# Mutating a minibinder against a GatB/YqeY domain-containing protein

The target was a GatB/YqeY domain-containing protein from Actinomycetes: MPVRQALRDDLKKALKERDKTATATIRSALAAIANAEAVPVPDDSQALPLGTVGLSSDVERRALDPEDVREILRAEAAERRTALAEYQRAGQQAMAERMRAELQVLARYVEPEEGRPS

The starting binder was: SDDDEEISKELIQEIIEILEELLEAIEKNPKVNYDFAKEFLEIIAEIAKEYDEDLGELFRKYIYDPNIIESLKILIKFFSKKKKEKEEEED

Structure prediction before any mutation:
């Protein structure tokens, strides 16, 4: 899955470069992808024995193809475009600048497909 | 090249902050956030391995530990100690 791998590689680069905006954005993207894979199960078993919490068998998984991943990332971008518009209307320029920078990070993965050339 | 140097204390601090955020997320909803924490630990393990293979193995040990909350606490304490060791070396 080239988009997820690109996110992983870019997270490592962002951490090394101390790029906090890219780090936070890519972290959120990977979390959204992981959460989409981890479909919650009914909550009958919250009283699990100590040491079994968080086993992957406790959460149904959904296989994601490249289109699923792009849809998740588009949703992440849409939330930020909404927040950007709100910050702009409120005159909060620092938060608006942050949202613009995060949107530029996400755009790398949503529109340009680096592995697309044949 | 600086690629062979030990992990910087600034990067150690960023790892600690991420581990603390993962711990909080897991404590709120462990069933949903377990796979997120595991994926992040794998990414951090890949970074750590570039600096020290023993660090990479440490992360792998705790990624497969079913008690993810305790594993995160152990990793946070480990990197906090490593950061202090780096600060002492710069004195």
């Amino acid at each position: 899955m080239p988009v997820r791998q690109a996110l992983r590689d870019d997270l490592k680069k962002a951490l090394k470069e101390r790029d906090k905006t890219a780090t936070a954005t890519i972290r959120s993207a990977l979390a959204a992808i992981a959460n989409a894979e981890a479909v919650p199960v009914p909550d009958d078993s919250q009283a699990l024995p100590l040491g079994t919490v968080g086993l992957s068998s406790d959460v149904e998984r959904r296989a994601l193809d490249p289109e699923d991943v792009r849809e998740i990332l588009r949703a992440e971008a849409a939330e930020r475009r909404t927040a950007l518009a709100e910050y702009q209307r409120a005159g909060q320029q620092a938060m608006a600048e942050r949202m613009r920078a995060e949107l530029q990070v996400l755009a790398r993965y949503v529109e340009p497909e680096e592995g697309r050339p044949s | 090249s600086d690629d062979d140097e030990e992990i910087s204390k600034e990067l150690i601090q960023e790892i600690i902050e991420i581990l603390e955020e993962l711990l909080e997320a897991i404590e709120k909803n462990p069933k949903v956030n377990y796979d997120f924490a595991k994926e992040f630990l794998e990414i951090i393990a890949e970074i750590a391995k570039e600096y020290d293979e023993d660090l990479g193995e440490l992360f792998r040990k705790y990624i497969y530990d079913p008690n993810i909350i305790e594993s995160l606490k152990i990793l946070i304490k480990f990197f906090s100690k490593k950061k202090k060791e780096k600060e002492e070396e710069e004195d």

Every structure and change in binding described here was predicted by computation, not measured.

## 1. Position 50

The starting binder served as the first template, the best design so far. Mutating E to K at position 50 weakened the modelled interaction, so the template stayed. On binder helix 2, E50 had formed a salt bridge with target K16. The mutant could not be placed reliably, but lysine would presumably turn that attraction into repulsion.

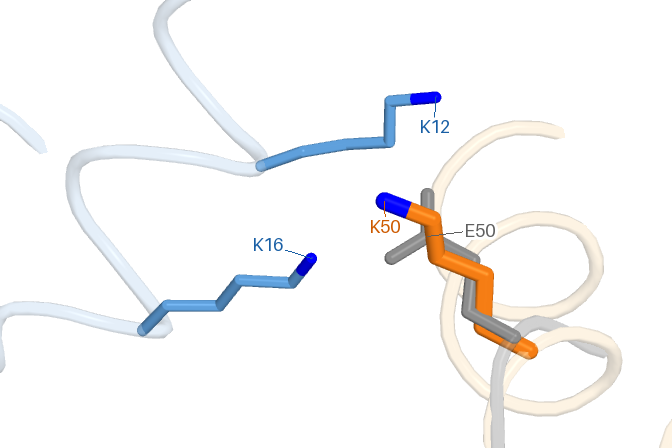
E to K at position 50, laid onto the template's pose, with the old side chain gray, the new one orange, and target K12 and K16 blue. The close-ups each come from a single predicted structure, whose polar contacts are dashed; only those that persist from model to model count as bonds in the text.

## 2. Position 77

K to A at position 77 left predicted binding about the same and was not kept. This site lay on binder helix 4, where neither lysine nor alanine made a consistent contact with the target.

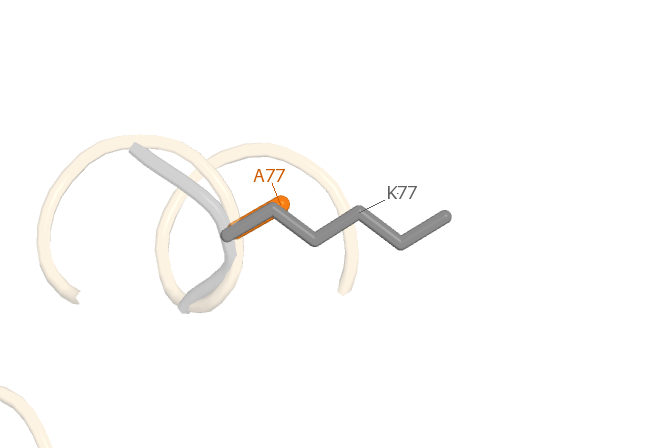
K to A at position 77, with the old binder laid onto the new pose and no target residue close enough to draw.

## 3. Position 50

With E to D at position 50, the design scored level with the template, which was retained. Aspartate, although a methylene shorter, still formed the salt bridge with target K16. Taken with the lysine result, this suggested that charge mattered more here than reach.

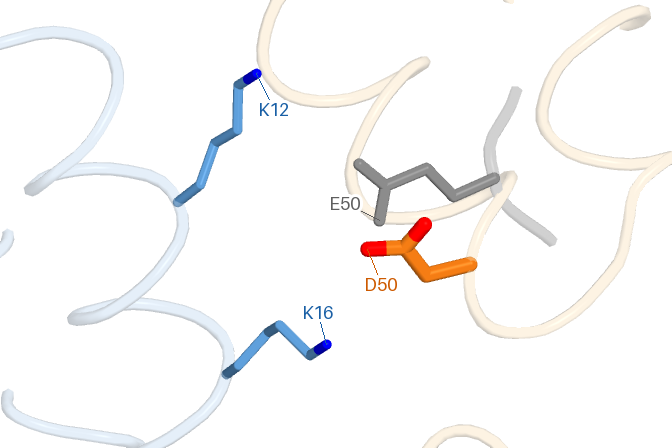
E to D at position 50, beside target K12 and K16.

## 4. Position 14

The design carrying E to K at position 14 was predicted to bind more weakly and was dropped. E14, on binder helix 1, had only grazed target L15, R18, K20 and T23, yet the mutant had no dependable binding geometry. A positive charge was probably unwelcome so near target R18 and K20.

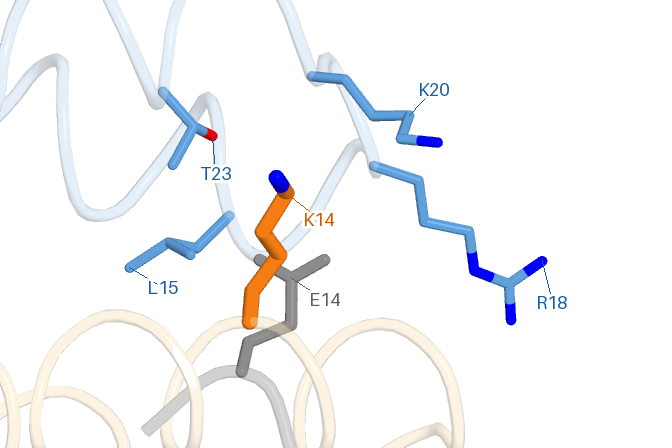
E to K at position 14, among target L15, R18, K20 and T23.

## 5. Position 47

I to V at position 47 strengthened the modelled interaction, and this design became the template. On binder helix 2, valine rested against target K12 and L15 just as isoleucine had, while binder I69 gained a contact with target L50. The smaller side chain may have let the helix settle more comfortably, though the unchanged local partners offered no clear explanation.

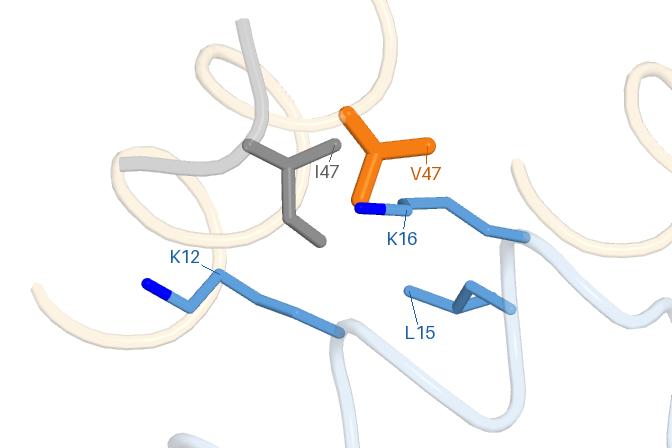
I to V at position 47, with target K12, L15 and K16.

## 6. Positions 35, 36 and 50

Three helix 2 mutations came together: D to N at position 35, F to H at position 36 and E to D at position 50. The design scored above the template and replaced it.

Binder D35 had paired with target R61, whereas neutral N35 merely brushed target S57, D58 and R61. Binder H36 offered a smaller, more polar ring to the same target residues, A31 and A34, and D50 kept both the packing and the salt bridge with target K16. Since D50 alone had made no difference earlier, the other mutations were likelier contributors, but neither was isolated.

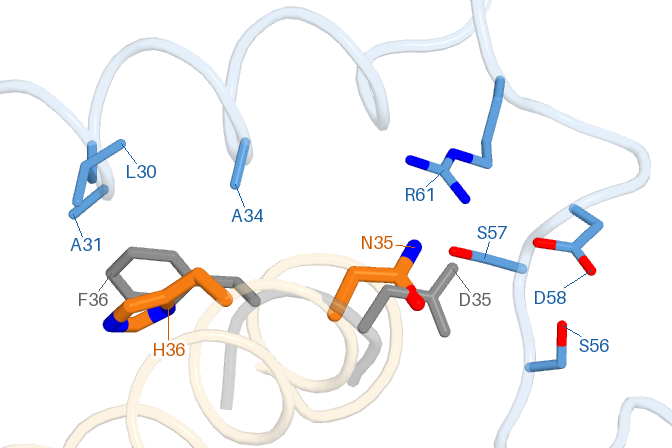
F to H at position 36 and D to N at position 35, with target residues including A31, A34, S57, D58 and R61.

## 7. Position 90

E to A at position 90 made no appreciable difference to predicted binding and was not adopted. Neither residue engaged the target from the end of binder helix 4. Elsewhere, binder V32 lost its contact with target A38, and binder H36 with target A34, at no evident cost.

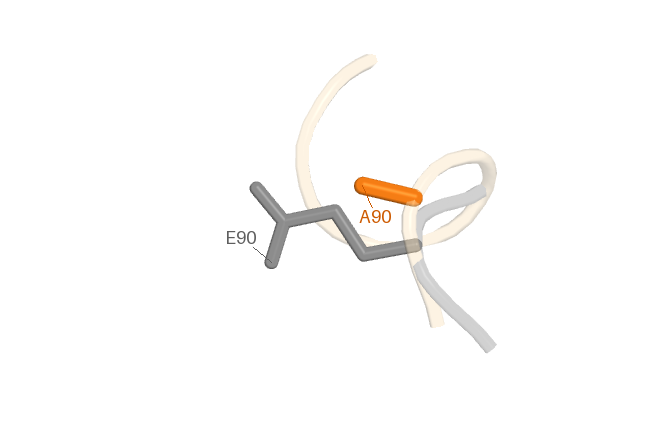
E to A at position 90, with the old binder laid onto the new pose and no target residue within drawing range.

## 8. Positions 14, 39 and 43

Combining E to K at position 14, E to K at position 39 and I to F at position 43 made the modelled interaction far weaker, and the template stood.

Binder E14 had lain against target L15 and T23. On helix 2, E39 had bridged target R4 and R8, and I43 had nestled against target R8 and L11. No trustworthy arrangement emerged for the mutant. Both lysines probably faced positive charge, and phenylalanine may have been too bulky, but the damage could not be apportioned.

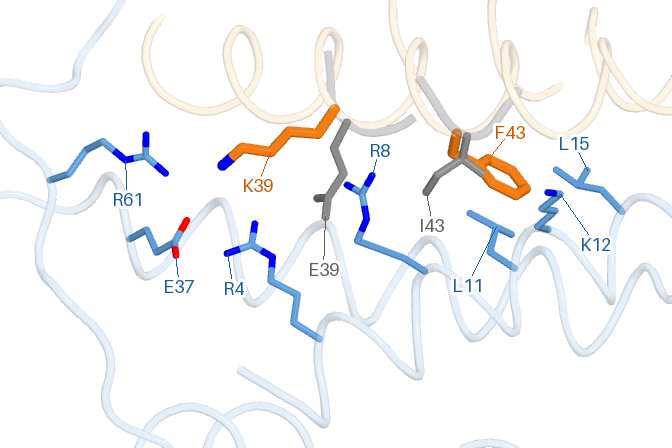
I to F at position 43 and E to K at position 39, laid onto the template's pose near target R4, R8, L11 and K12.

## 9. Positions 17, 31 and 40

A design with E to D at position 17, K to M at position 31 and F to Y at position 40 scored below the template and was set aside.

On binder helix 1, D17 just reached target R27, where E17 had lacked a regular partner. In the loop, M31 gave up lysine's faint contact with target A38, and neighbouring V32 lost its packing with target N35. On helix 2, Y40 kept phenylalanine's contacts with target L11, R27 and L30 and added a hydrogen bond to the R27 backbone. Burying a hydroxyl may have cost more than that bond repaid, although the other mutations could equally have been responsible.

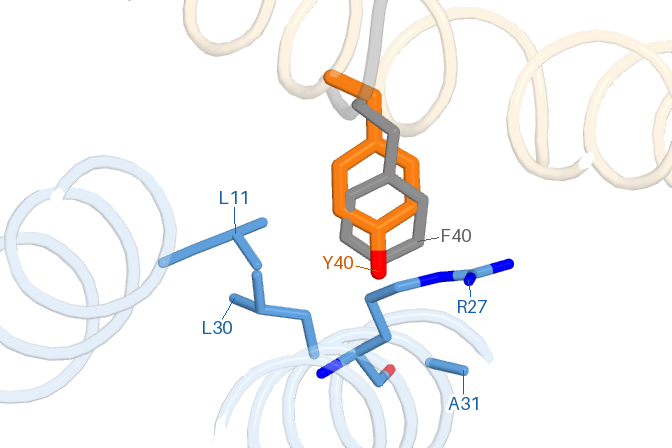
F to Y at position 40, with target L11, R27, L30 and A31.

## 10. Position 40

With F to L at position 40, the binder was predicted to bind more tightly and became the template. Leucine kept the contact with target R27 but not those with target L11 and L30, and binder S8 lost a hydrogen bond to target R18. These losses did not explain the gain; perhaps a smaller aliphatic side chain fitted between the helices with less strain than a ring.

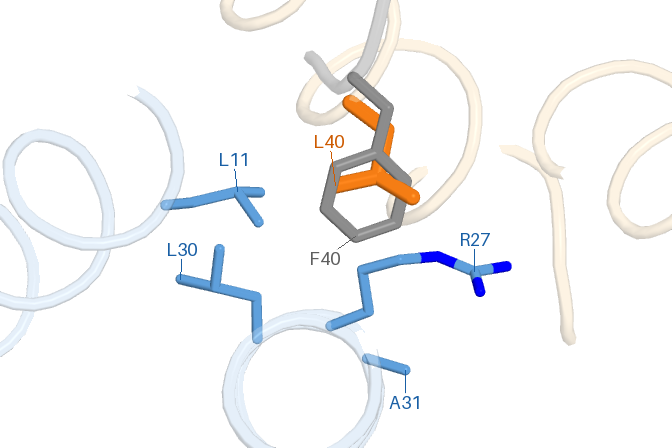
F to L at position 40, beside target L11, R27, L30 and A31.

## 11. Positions 39, 40 and 43

E to Y at position 39, L to I at position 40 and I to W at position 43 together scored far below the template, and none was kept.

The complex could no longer be modelled with confidence. Previously, binder E39 had paired with target R4 and R8, L40 had met target R27, and I43 had fitted against target R8, L11 and K12. Removing the acid while adding two large rings plausibly spoiled both charge pairing and fit, and isoleucine's different branching may also have mattered.

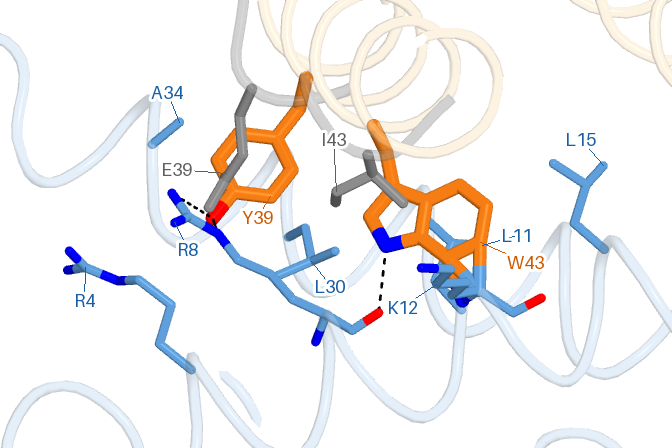
E to Y at position 39 and I to W at position 43, with target residues including R4, R8, L11 and K12.

## 12. Position 32

After V to N at position 32, the modelled interaction was essentially unchanged, so valine stayed. Both side chains only skimmed target N35 from the binder loop, probably too lightly for polarity to matter.

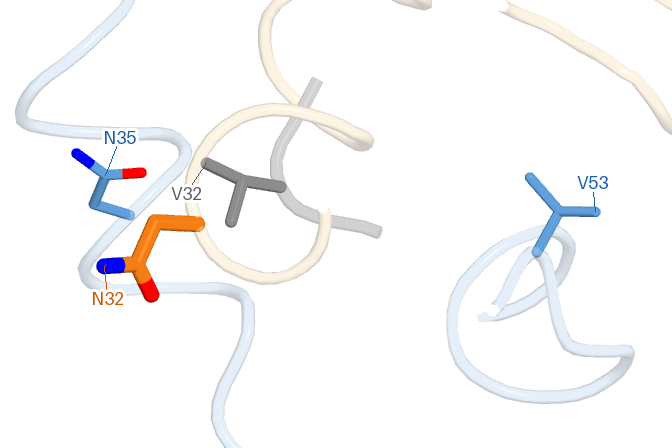
V to N at position 32, near target N35 and V53.

## 13. Position 18

I to E at position 18 scored on a par with the template and was not carried forward. On binder helix 1, isoleucine had leaned on target R27; glutamate instead formed a salt bridge with it and lay against target L15 and T23. The binder shifted, its E14 and E17 gaining salt bridges to target K20 while its L11 and E14 lost contact with target L15. New charge pairs apparently offset the lost packing.

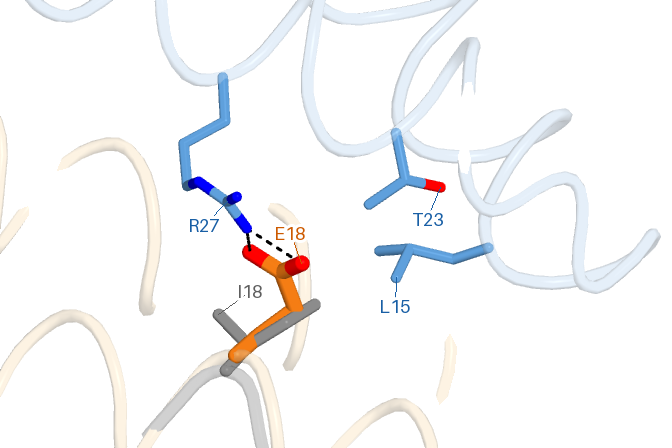
I to E at position 18, with target L15, T23 and R27.

## 14. Positions 10, 33 and 39

With E to D at position 10, N to Y at position 33 and E to K at position 39, the design was predicted to bind more weakly and was discarded.

Either acid at position 10, on binder helix 1, only grazed target R18. In the loop, Y33 found a new contact with target A31. Binder I18 also gained packing with target L15, while binder D50 lost its packing with target K16. The likeliest culprit, though not isolated, was binder K39, which gave up the salt bridges to target R4 and R8 and put a positive charge beside R8.

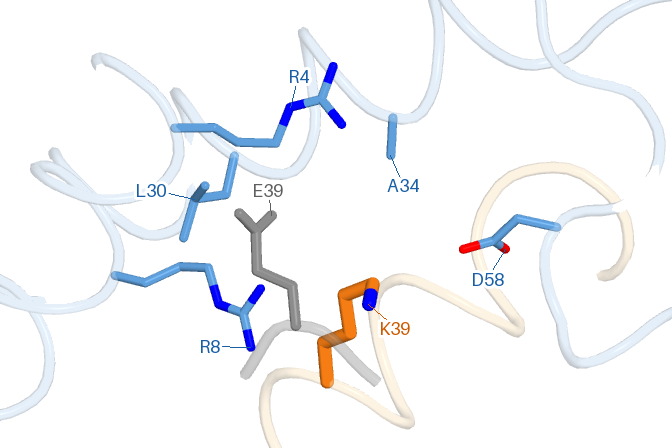
E to K at position 39, with target residues including R4 and R8.

## 15. Position 21

Predicted binding held steady with E to L at position 21, and the template was retained. On binder helix 1, glutamate's salt bridge with target R27 gave way to a marginal leucine contact. That pair seemed to contribute little, as often happens when water competes for both charges.

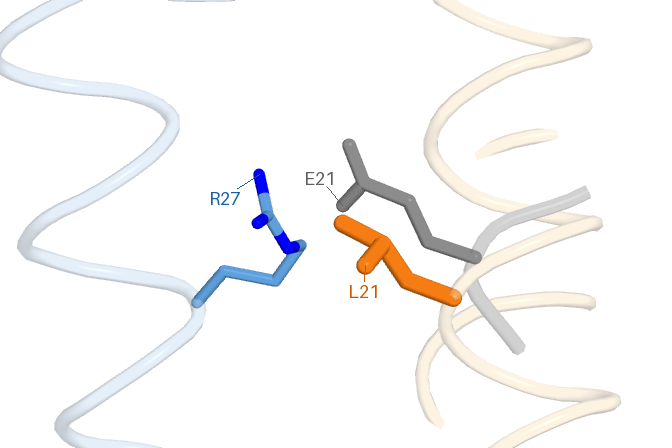
E to L at position 21, beside target R27.

## 16. Positions 14, 31 and 45

E to D at position 14, K to G at position 31 and A to S at position 45 made the modelled interaction stronger, and all three entered the template.

Binder E14 had rested on target L15, whereas D14 formed salt bridges with target R18 and K20. Binder E17 also paired with K20, while binder L11 left target L15. In the loop, G31 lost lysine's contact with target L48, and position 45 on helix 2 had no lasting partner before or after. Better charge pairing would fit the earlier setback with lysine at position 14, but aspartate was never tested alone.

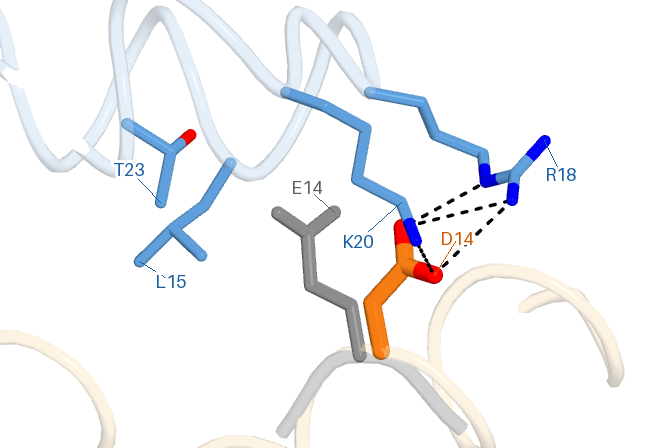
E to D at position 14, among target L15, R18, K20 and T23.

## 17. Position 46

E to D at position 46 scored about the same as the template and was not retained. On binder helix 2, aspartate kept the contact with target K12 and added a salt bridge, while binder D50 lost its own bridge to that lysine. Similarly, binder E42 gained a bridge to target R8 as binder E39 lost its packing there. The acids appeared simply to trade partners.

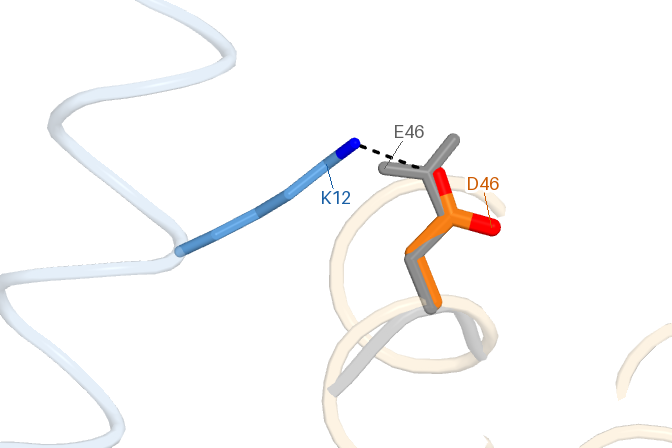
E to D at position 46, next to target K12.

## 18. Position 12

I to L at position 12 neither strengthened nor weakened the modelled interaction noticeably, and the template stood. Neither side chain on binder helix 1 held a target contact. The binder nevertheless moved: its H36 gained a hydrogen bond to the backbone of target A31, and its E46 replaced D50 in the salt bridge with target K12.

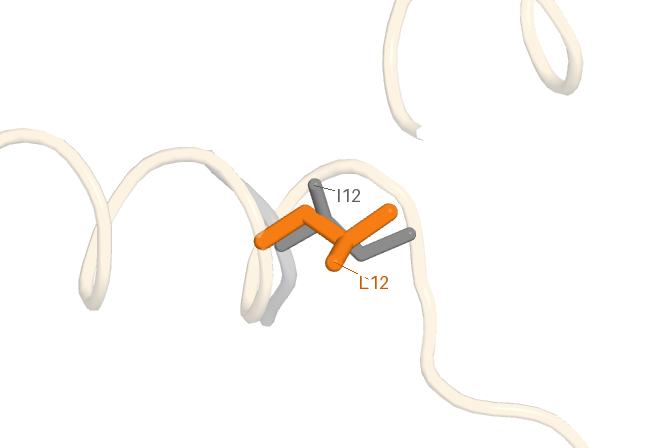
I to L at position 12, with no target residue near enough to show.

## 19. Positions 25, 64 and 80

A to Q at position 25, Y to K at position 64 and S to K at position 80 left predicted binding much as it was, and were not adopted. These sites, on binder helices 1, 3 and 4 respectively, made no persistent target contact in either form, which probably explained their tolerance.

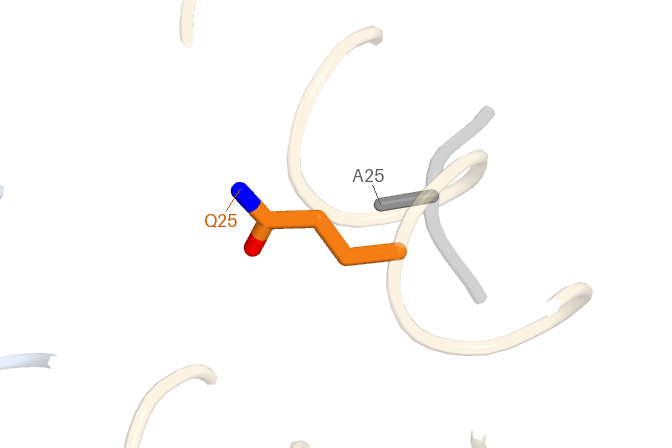
A to Q at position 25, with no target residue close enough to appear.

## The final design and what the predictions favored

Design 16 was the best overall, and was predicted to bind far more tightly than the starting binder. It carried D14, G31, N35, H36, L40, S45, V47 and D50 in place of the original residues.

Its sequence was: SDDDEEISKELIQDIIEILEELLEAIEKNPGVNYNHAKELLEIISEVAKDYDEDLGELFRKYIYDPNIIESLKILIKFFSKKKKEKEEEED

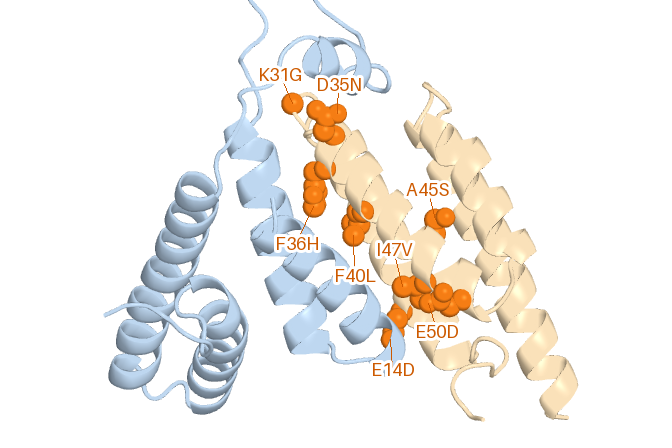
The final complex, with the target pale blue, the binder pale orange and the side chains that differ from the start as orange spheres.

Binder helices 1 and 2 carried most of this confidently modelled interface, and the predictions favored acids facing the target's basic residues. On helix 1, D14 paired with target R18 and K20, and E17 with K20; the bridge from E21 to target R27 appeared dispensable. On helix 2, E39 paired with target R4 and R8, and D50 with target K12 and K16.

Between those charges, the predictions favored modest aliphatic side chains: L40 against target R27, I43 against target R8, L11 and K12, and V47 against target K12, L15 and K16. Trimming position 40 or 47 improved predicted binding on its own. Nearby, binder H36 lay on target L30 and A31, and binder N33 hydrogen-bonded to target N35 and the A34 backbone.

The predictions argued against lysine at binder positions 14 and 50, and probably against losing the acid at 39. Large aromatics at 43 also looked unfavorable, though the evidence at both 39 and 43 came only from combined mutations.